Q: The target is a bacterial thioredoxin-like fold domain-containing protein, with this sequence: MLKQITLAASMVLAGAQMALAEMQLVMVEQPGCAYCAAWNDEIAPAYPNTAEGRFAPLVRADLHIGPPKGVEYARRVNFTPTFILIDNGAEVARIEGYPGEDFFWPIFAKLLQDHSGFEPVGN

The starting minibinder is: SDKARRFLKGFIDQLEQNKSDDDDFPDEAESSMKLFLDFLKDQGVSDGEVEEAYRVFEDFISSR

Predicted structure:
Amino acid sequence: MLKQITLAASMVLAGAQMALAEMQLVMVEQPGCAYCAAWNDEIAPAYPNTAEGRFAPLVRADLHIGPPKGVEYARRVNFTPTFILIDNGAEVARIEGYPGEDFFWPIFAKLLQDHSGFEPVGN
Amino acid sequence: SDKARRFLKGFIDQLEQNKSDDDDFPDEAESSMKLFLDFLKDQGVSDGEVEEAYRVFEDFISSR
């Protein structure tokens, strides 16, 4: 019986998923946004030097201009700041608002773990 | 602790600054609040403080 064709398609899909480790964090901001300024002051200077920031590099977007090239939001953005976790151009999660430095890191690390193979430092 | 109070004040202020006539705004604000309250619990904030924070949030949404 002709079952060989079905098995070949399954192997291709498994390989493609292992190659989809290109993540981005899109920060949607606008002029005059006080909590955007707070994130830019408290988080942004360190972000590229963290395990999280290297895993999901920052991309900035303006609320009124819309998504960066190659990025699609799952729904309209009504808040600034909004942090959108992007996997190969598609939104997989978002954080609407900035909860302060003490809470941003654990929330973001959890989103990365839930939507990727990210492993936090220390275990 | 002061973390919970600072969070609540900042979050309500942030909602006020982002207030929108979009029909989705109340649901988006509630989703955001629930995400943050779960992490407050993980940070050791008492159930009583979490419940009070949610009551203040609901009063803000209802007053609009």

A: All structures and binding effects here are predictions from modelled interfaces, not measurements.

Q: Binder Gln14 and Asn18 hydrogen-bond to the backbone of target Tyr98 and Thr80, respectively, and binder Asp22 pairs with target Arg76. Could Q14E/N18H/D22Y cost the binder some of its grip?

A: Yes, the predicted grip loosens, so the starting design remains the current lead. No reliable pose emerges. Disturbing three polar contacts at once may be responsible.

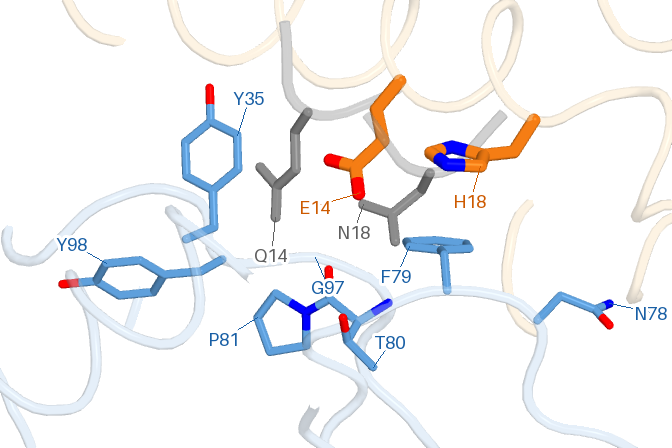
Q14E and N18H near target Tyr35, Phe79 and Thr80, with old side chains gray, new ones orange and target residues blue. Only one of the repeated predictions is pictured each time, with dashes for its possible hydrogen bonds; the description keeps to bonds found in a majority of the models.

Q: Consider Q14F/L35Q. Binder Gln14 also lies against target Tyr35 and Gly97, and binder Leu35 against target Ile107. Does the pair raise, lower or preserve binding?

A: It lowers predicted binding and is dropped. The pose is too uncertain to blame either replacement.

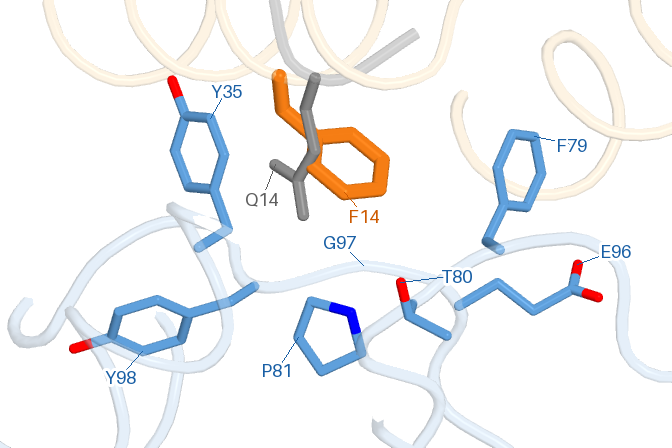
Q14F among target Tyr35, Phe79 and Gly97.

Q: Binder Phe7 touches target Pro99 and Phe103, while binder Phe36 touches target Ile95, Pro99 and Ile107. Does F7L/F36R retain less affinity than the current lead?

A: No, it holds more predicted affinity and becomes the current lead. Leu7 keeps the contact with target Phe103, and Arg36 hydrogen-bonds to the backbone of target Glu96. Binder Arg6 gains a salt bridge to target Asp102 and packing against Phe103. Removing two bulky rings may let the helices settle differently.

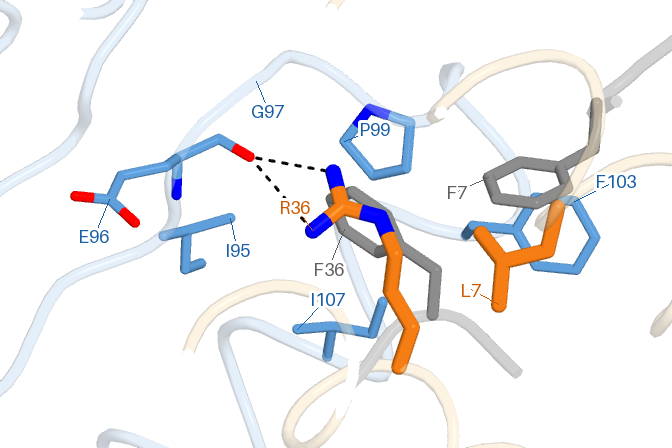
F36R and F7L beside target Glu96, Pro99 and Phe103.

Q: In the binder's second helix, Ser31 grazes target Arg75, and Leu35 rests on target Ile95 and Ile107. Does S31L/L35Q favour or disfavour binding?

A: It favours binding in the model, and both replacements carry forward. Leu31 still only grazes Arg75, but Gln35 hydrogen-bonds to the backbone of target Arg94. That bond, impossible for a leucine side chain, is a plausible reason, though the effects are not separated.

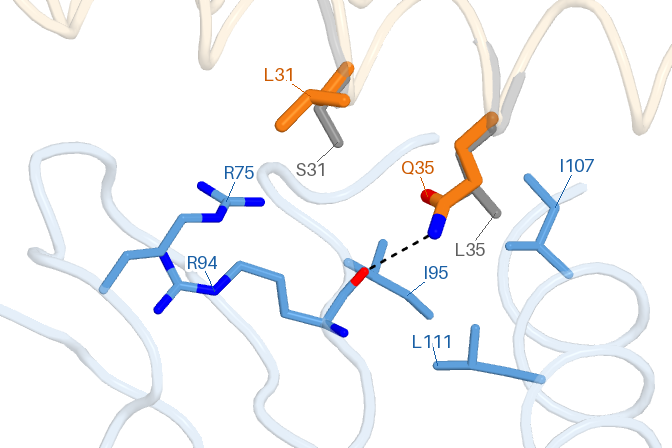
L35Q and S31L with target Arg75, Arg94 and Ile107.

Q: Binder Gln14 now sits among target Tyr35, Phe79, Gly97 and Tyr98, keeping its backbone bond. Could Q14M weaken the grip?

A: Yes, the computed grip loosens greatly, so glutamine stays. Met14 touches only Tyr35 and Gly97. It probably suffers from giving up the hydrogen bond without any extra packing in exchange.

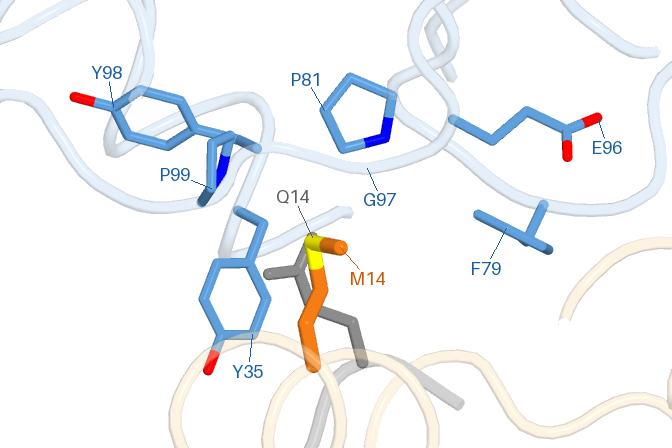
Q14M among target Tyr35, Gly97 and Tyr98.

Q: Take Q14A/S32G, which changes that same glutamine and binder Ser32, a hydrogen-bond partner of target Glu96. Does binding rise, fall or hold?

A: Predicted binding falls sharply, and the current lead stands. Gly32 bonds to Glu96 through its backbone, but Ala14 reaches only target Tyr35. Alanine likely leaves the site underfilled, and glycine may destabilize the helix.

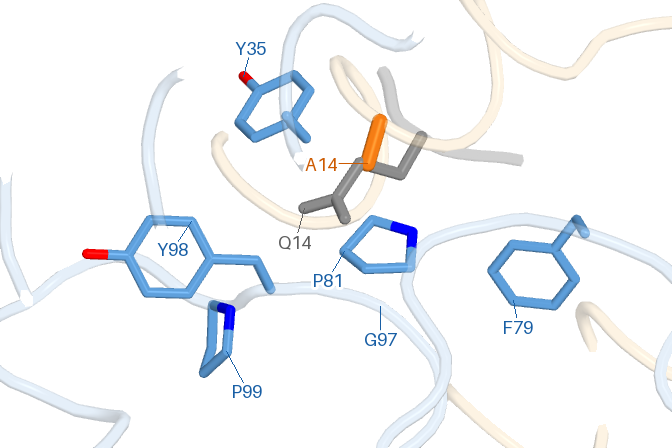
Q14A near target Tyr35, Phe79 and Tyr98.

Q: In the binder's loop, Asn18 contacts target Phe79 and Thr80, and Asp22 contacts target Arg76 and Asn78. Binder Phe39 covers target Phe103, Pro106 and Ile107. Does N18M/D22E/F39V retain less affinity?

A: Yes, far less by prediction, and it is discarded. Glu22 keeps the Arg76 salt bridge, but Met18 lacks the bond to the Thr80 backbone and Val39 no longer reaches Phe103. Either loss could matter.

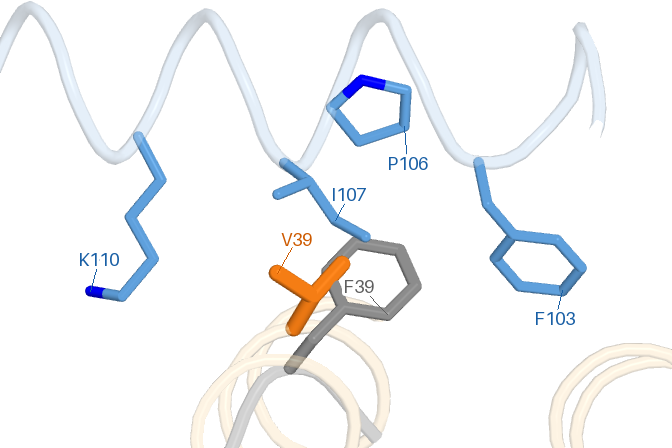
F39V facing target Phe103, Pro106 and Ile107.

Q: In the binder's first helix, Lys3 leans on target Phe103 and Gly10 hardly reaches target Tyr35. Is K3M/G10R favourable or unfavourable for binding?

A: It is predicted to be favourable and becomes the current lead. Met3 stays on Phe103, while Arg10 packs against that ring, forms a salt bridge with target Asp102 and bonds to the backbone of target Pro99. Arginine's long stem and charged tip seem suited to an aromatic residue beside an acid, although Met3 may contribute.

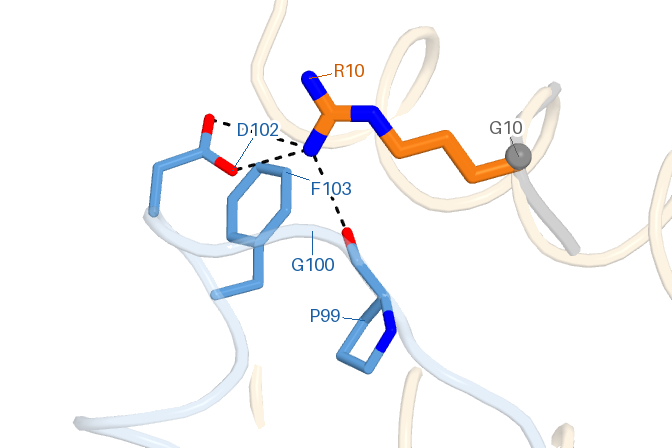
G10R beside target Pro99, Asp102 and Phe103.

Q: Could R10Y/F39V cost some grip, given those Arg10 contacts and binder Phe39's place on target Phe103, Pro106 and Ile107?

A: Yes, the modelled grip is much weaker, and neither replacement is kept. There is no trustworthy pose, but tyrosine cannot form the salt bridge and valine offers less surface, which may explain it.

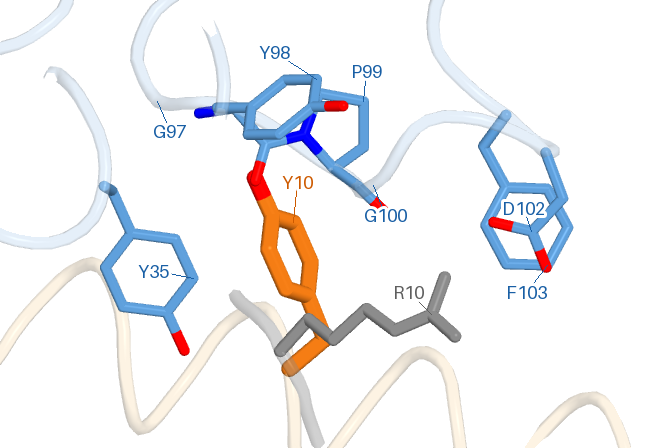
R10Y laid onto the earlier design's pose, near target Pro99, Asp102 and Phe103.

Q: Consider R10S/D22S/R36L. In the binder, Arg10 pairs with target Asp102, Asp22 with target Arg76, and Arg36 bonds to the backbone of target Glu96. What happens to binding?

A: It drops steeply in the prediction, leaving the current lead in place. Both serines make only glancing contact, and Leu36 finds no steady partner. New salt bridges from binder Asp24 and Glu28 to target Arg76 and Arg75 apparently cannot compensate.

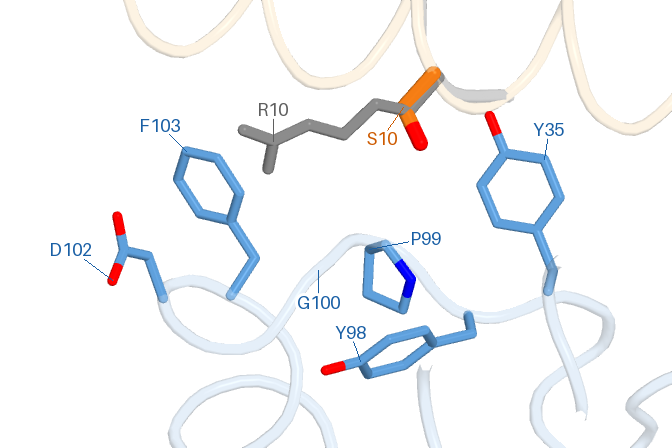
R10S near target Tyr35, Pro99 and Asp102.

Q: Binder Leu7 touches target Phe103, while binder Asn18 rests on target Phe79 and bonds to the Thr80 backbone. Does L7M/N18D hold less affinity than the current lead?

A: Yes, its expected affinity is far lower, so it is set aside. Met7 still meets Phe103, but Asp18 only skims target Asn78 and Phe79. Aspartate lacks asparagine's hydrogen-bond donor, a possible reason for losing the backbone bond.

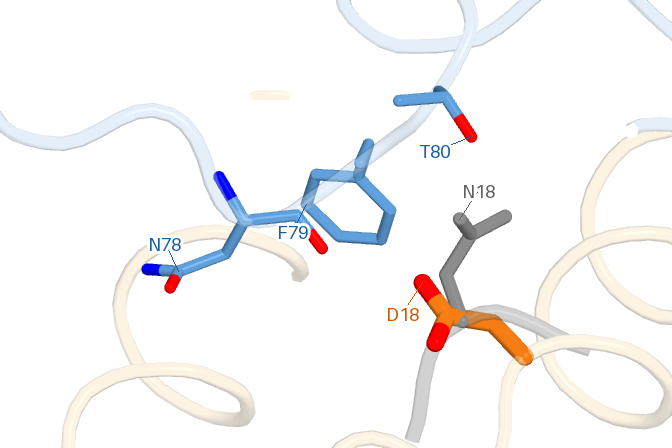
N18D beside target Asn78, Phe79 and Thr80.

Q: Binder Arg6 engages target Asp102 and Phe103, and binder Arg36 the backbone of target Glu96. Does R6V/R36L help or hinder binding?

A: It strongly hinders predicted binding, and both arginines stay. Val6 scarcely reaches Phe103, and Leu36 again has no stable contact. Shorter, nonpolar side chains seem unable to replace these polar links.

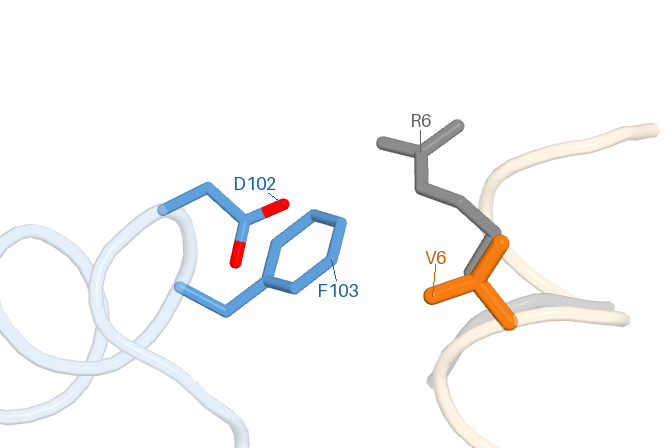
R6V facing target Asp102 and Phe103.

Q: Binder Gln14 lies against target Tyr35, Gly97 and Tyr98, bonding to the Tyr98 backbone. Could Q14F alone loosen the grip?

A: No, the predicted grip tightens, making this the current lead. Phe14 fits against target Tyr35, Phe79, Thr80 and Gly97. Its broad ring probably repays the lost bond with packing that methionine and alanine cannot supply. Q14F/L35Q scores worse in the starting design, so the surrounding sequence appears to matter.

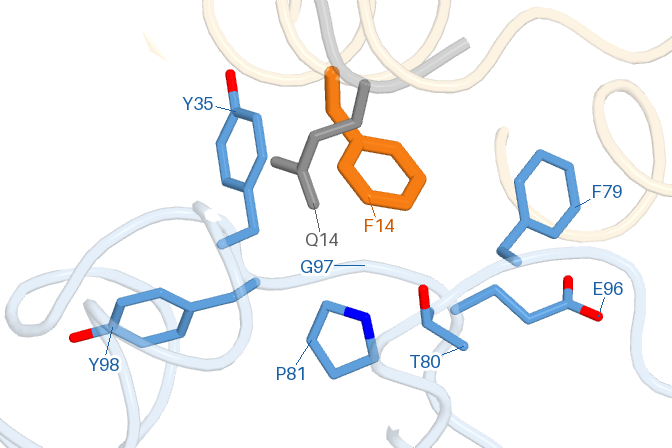
Q14F among target Tyr35, Phe79, Thr80 and Gly97.

Q: Take L7Y/F14M, changing that ring and binder Leu7, now against target Phe103 and Ile107. Is binding raised, lowered or preserved?

A: Computed binding is greatly lowered, and the pair is rejected. No dependable pose is available. Methionine also fares poorly at position 14 on its own, and tyrosine may crowd position 7.

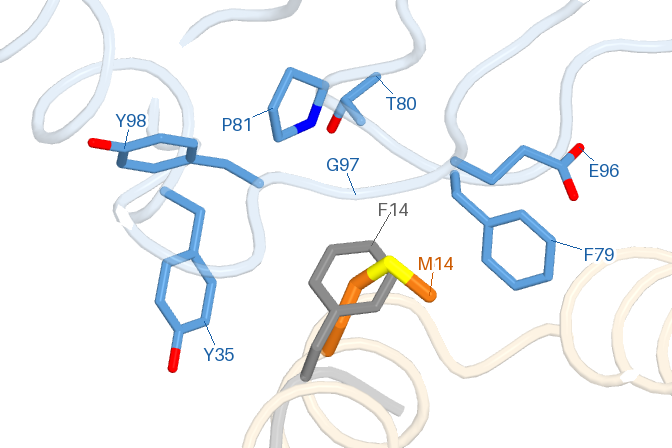
F14M near target Tyr35, Phe79 and Gly97.

Q: Binder Asp24 only brushes target Arg76 and Asn78, as binder Ala29 does target Phe79. Does D24V/A29P retain less affinity?

A: Yes, much less is predicted, so the current lead stays. The pose is unresolved, and such light contacts explain little. Proline may disrupt the second helix, while valine removes a negative charge near Arg76.

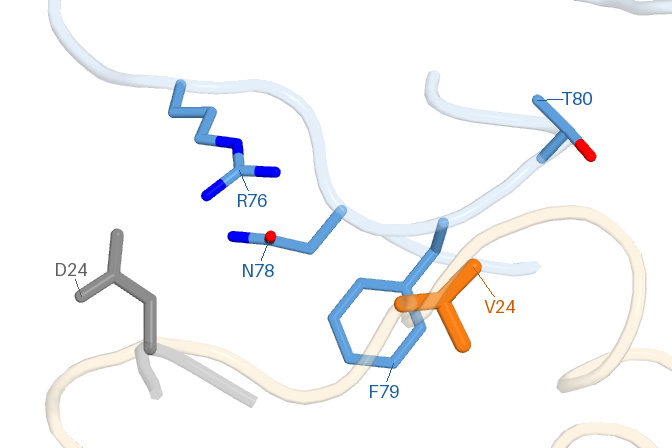
D24V laid onto the earlier design's pose, beside target Arg76 and Asn78.

Q: Binder Asn18 now only skims target Tyr35, Phe79 and Thr80. Binder Asp22 pairs with target Arg76, and binder Lys34 has no steady target partner. Does N18Q/D22A/K34R favour or disfavour binding?

A: It favours modelled binding, and all three carry forward. Gln18 rests on Phe79 and bonds to the Thr80 backbone, perhaps thanks to its extra length. Ala22 gives up the salt bridge, Arg34 remains unengaged, and binder Asp24 gains a hydrogen bond to target Asn78. No single replacement can take the credit.

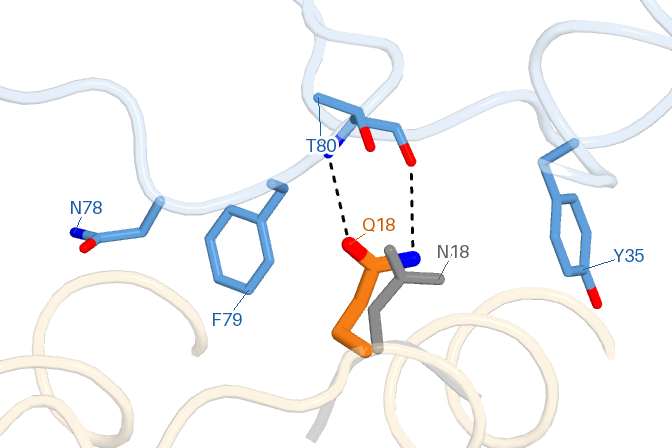
N18Q beside target Asn78, Phe79 and Thr80.

Q: Binder Arg6 contacts target Asp102 and Phe103, and binder Phe14 nestles among target Tyr35, Phe79, Thr80, Glu96 and Gly97. Could R6W/F14V cost some grip?

A: Yes, a great deal by prediction, and neither is adopted. The binder cannot be placed with confidence. Tryptophan lacks the charge for Asp102, and valine is probably too small to replace the ring.

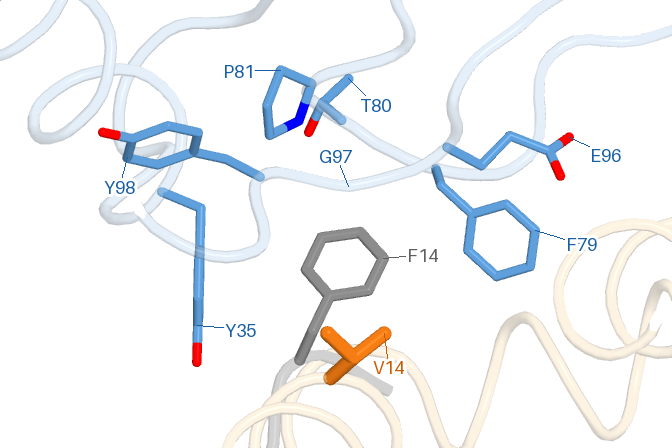
F14V laid onto the earlier design's pose, among target Tyr35, Phe79 and Gly97.

Q: Consider Q17I/A29W. Binder Gln17 lies on target Tyr35, and binder Ala29 just reaches target Phe79. Does binding rise, fall or hold?

A: It falls heavily in the model, and the current lead is unchanged. Ile17 and Trp29 make much the same contacts as before, so these do not explain it. Binder Asp24 loses its links to target Arg76 and Asn78, possibly because the bulky tryptophan shifts the fit.

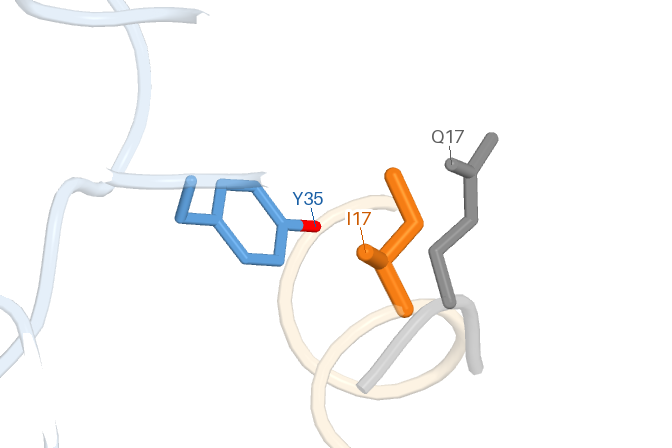
Q17I beside target Tyr35, with the old binder laid onto the new pose.

Q: Binder Leu15 and Glu28 both touch target Phe79, and Glu28 pairs with target Arg75 while sitting near the like-charged target Glu96. Does L15G/E28Y keep less affinity?

A: Yes, far less predicted affinity, with no reliable pose, so it is dropped. Glycine may remove packing and weaken the first helix, while tyrosine forfeits the salt bridge.

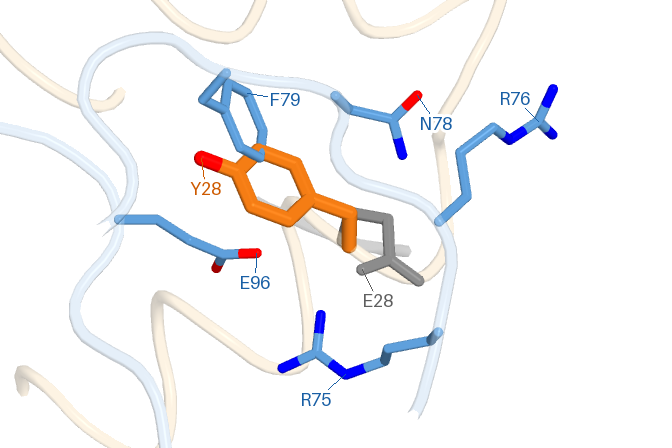
E28Y laid onto the earlier design's pose, near target Arg75, Phe79 and Glu96.

Q: Which design is best overall?

A: The one carrying K3M/F7L/G10R/Q14F/N18Q/D22A/S31L/K34R/L35Q/F36R. It has a confidently modelled interface and is predicted to bind far better than the start. Its sequence is: SDMARRLLKRFIDFLEQQKSDADDFPDEAELSMRQRLDFLKDQGVSDGEVEEAYRVFEDFISSR

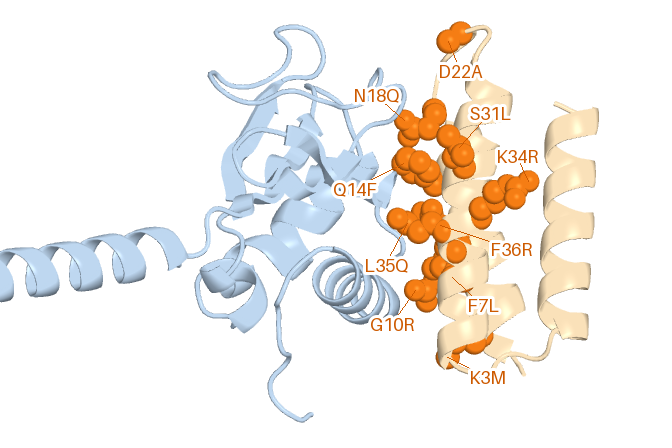
The final complex, with the target pale blue, the binder pale orange and side chains that differ from the start as orange spheres.

Q: What does this target want from a binder?

A: The predictions favour packing around two aromatic patches. At target Tyr35 and Phe79, they prefer a phenylalanine ring at binder position 14, with binder Leu15, Gln17 and Phe25 alongside. Across target Phe103, Pro106 and Ile107, they favour nonpolar side chains such as binder Met3, Leu7 and Phe39.

They also favour long polar side chains that reach the target's backbone: binder Arg10 to Pro99, Gln18 to Thr80, Gln35 to Arg94 and Arg36 to Glu96. Opposite charges complete the interface, with binder Arg6 and Arg10 facing target Asp102, and binder Asp24, Glu28 and Asp42 facing target Arg76, Arg75 and Lys110, respectively.

They disfavour methionine or small side chains at binder position 14, loss of the arginines at 6, 10 and 36, aspartate or methionine at 18, valine at 39, and new glycines or prolines in the helices. Only position 14 is changed on its own, so the other preferences are inferred from combined replacements.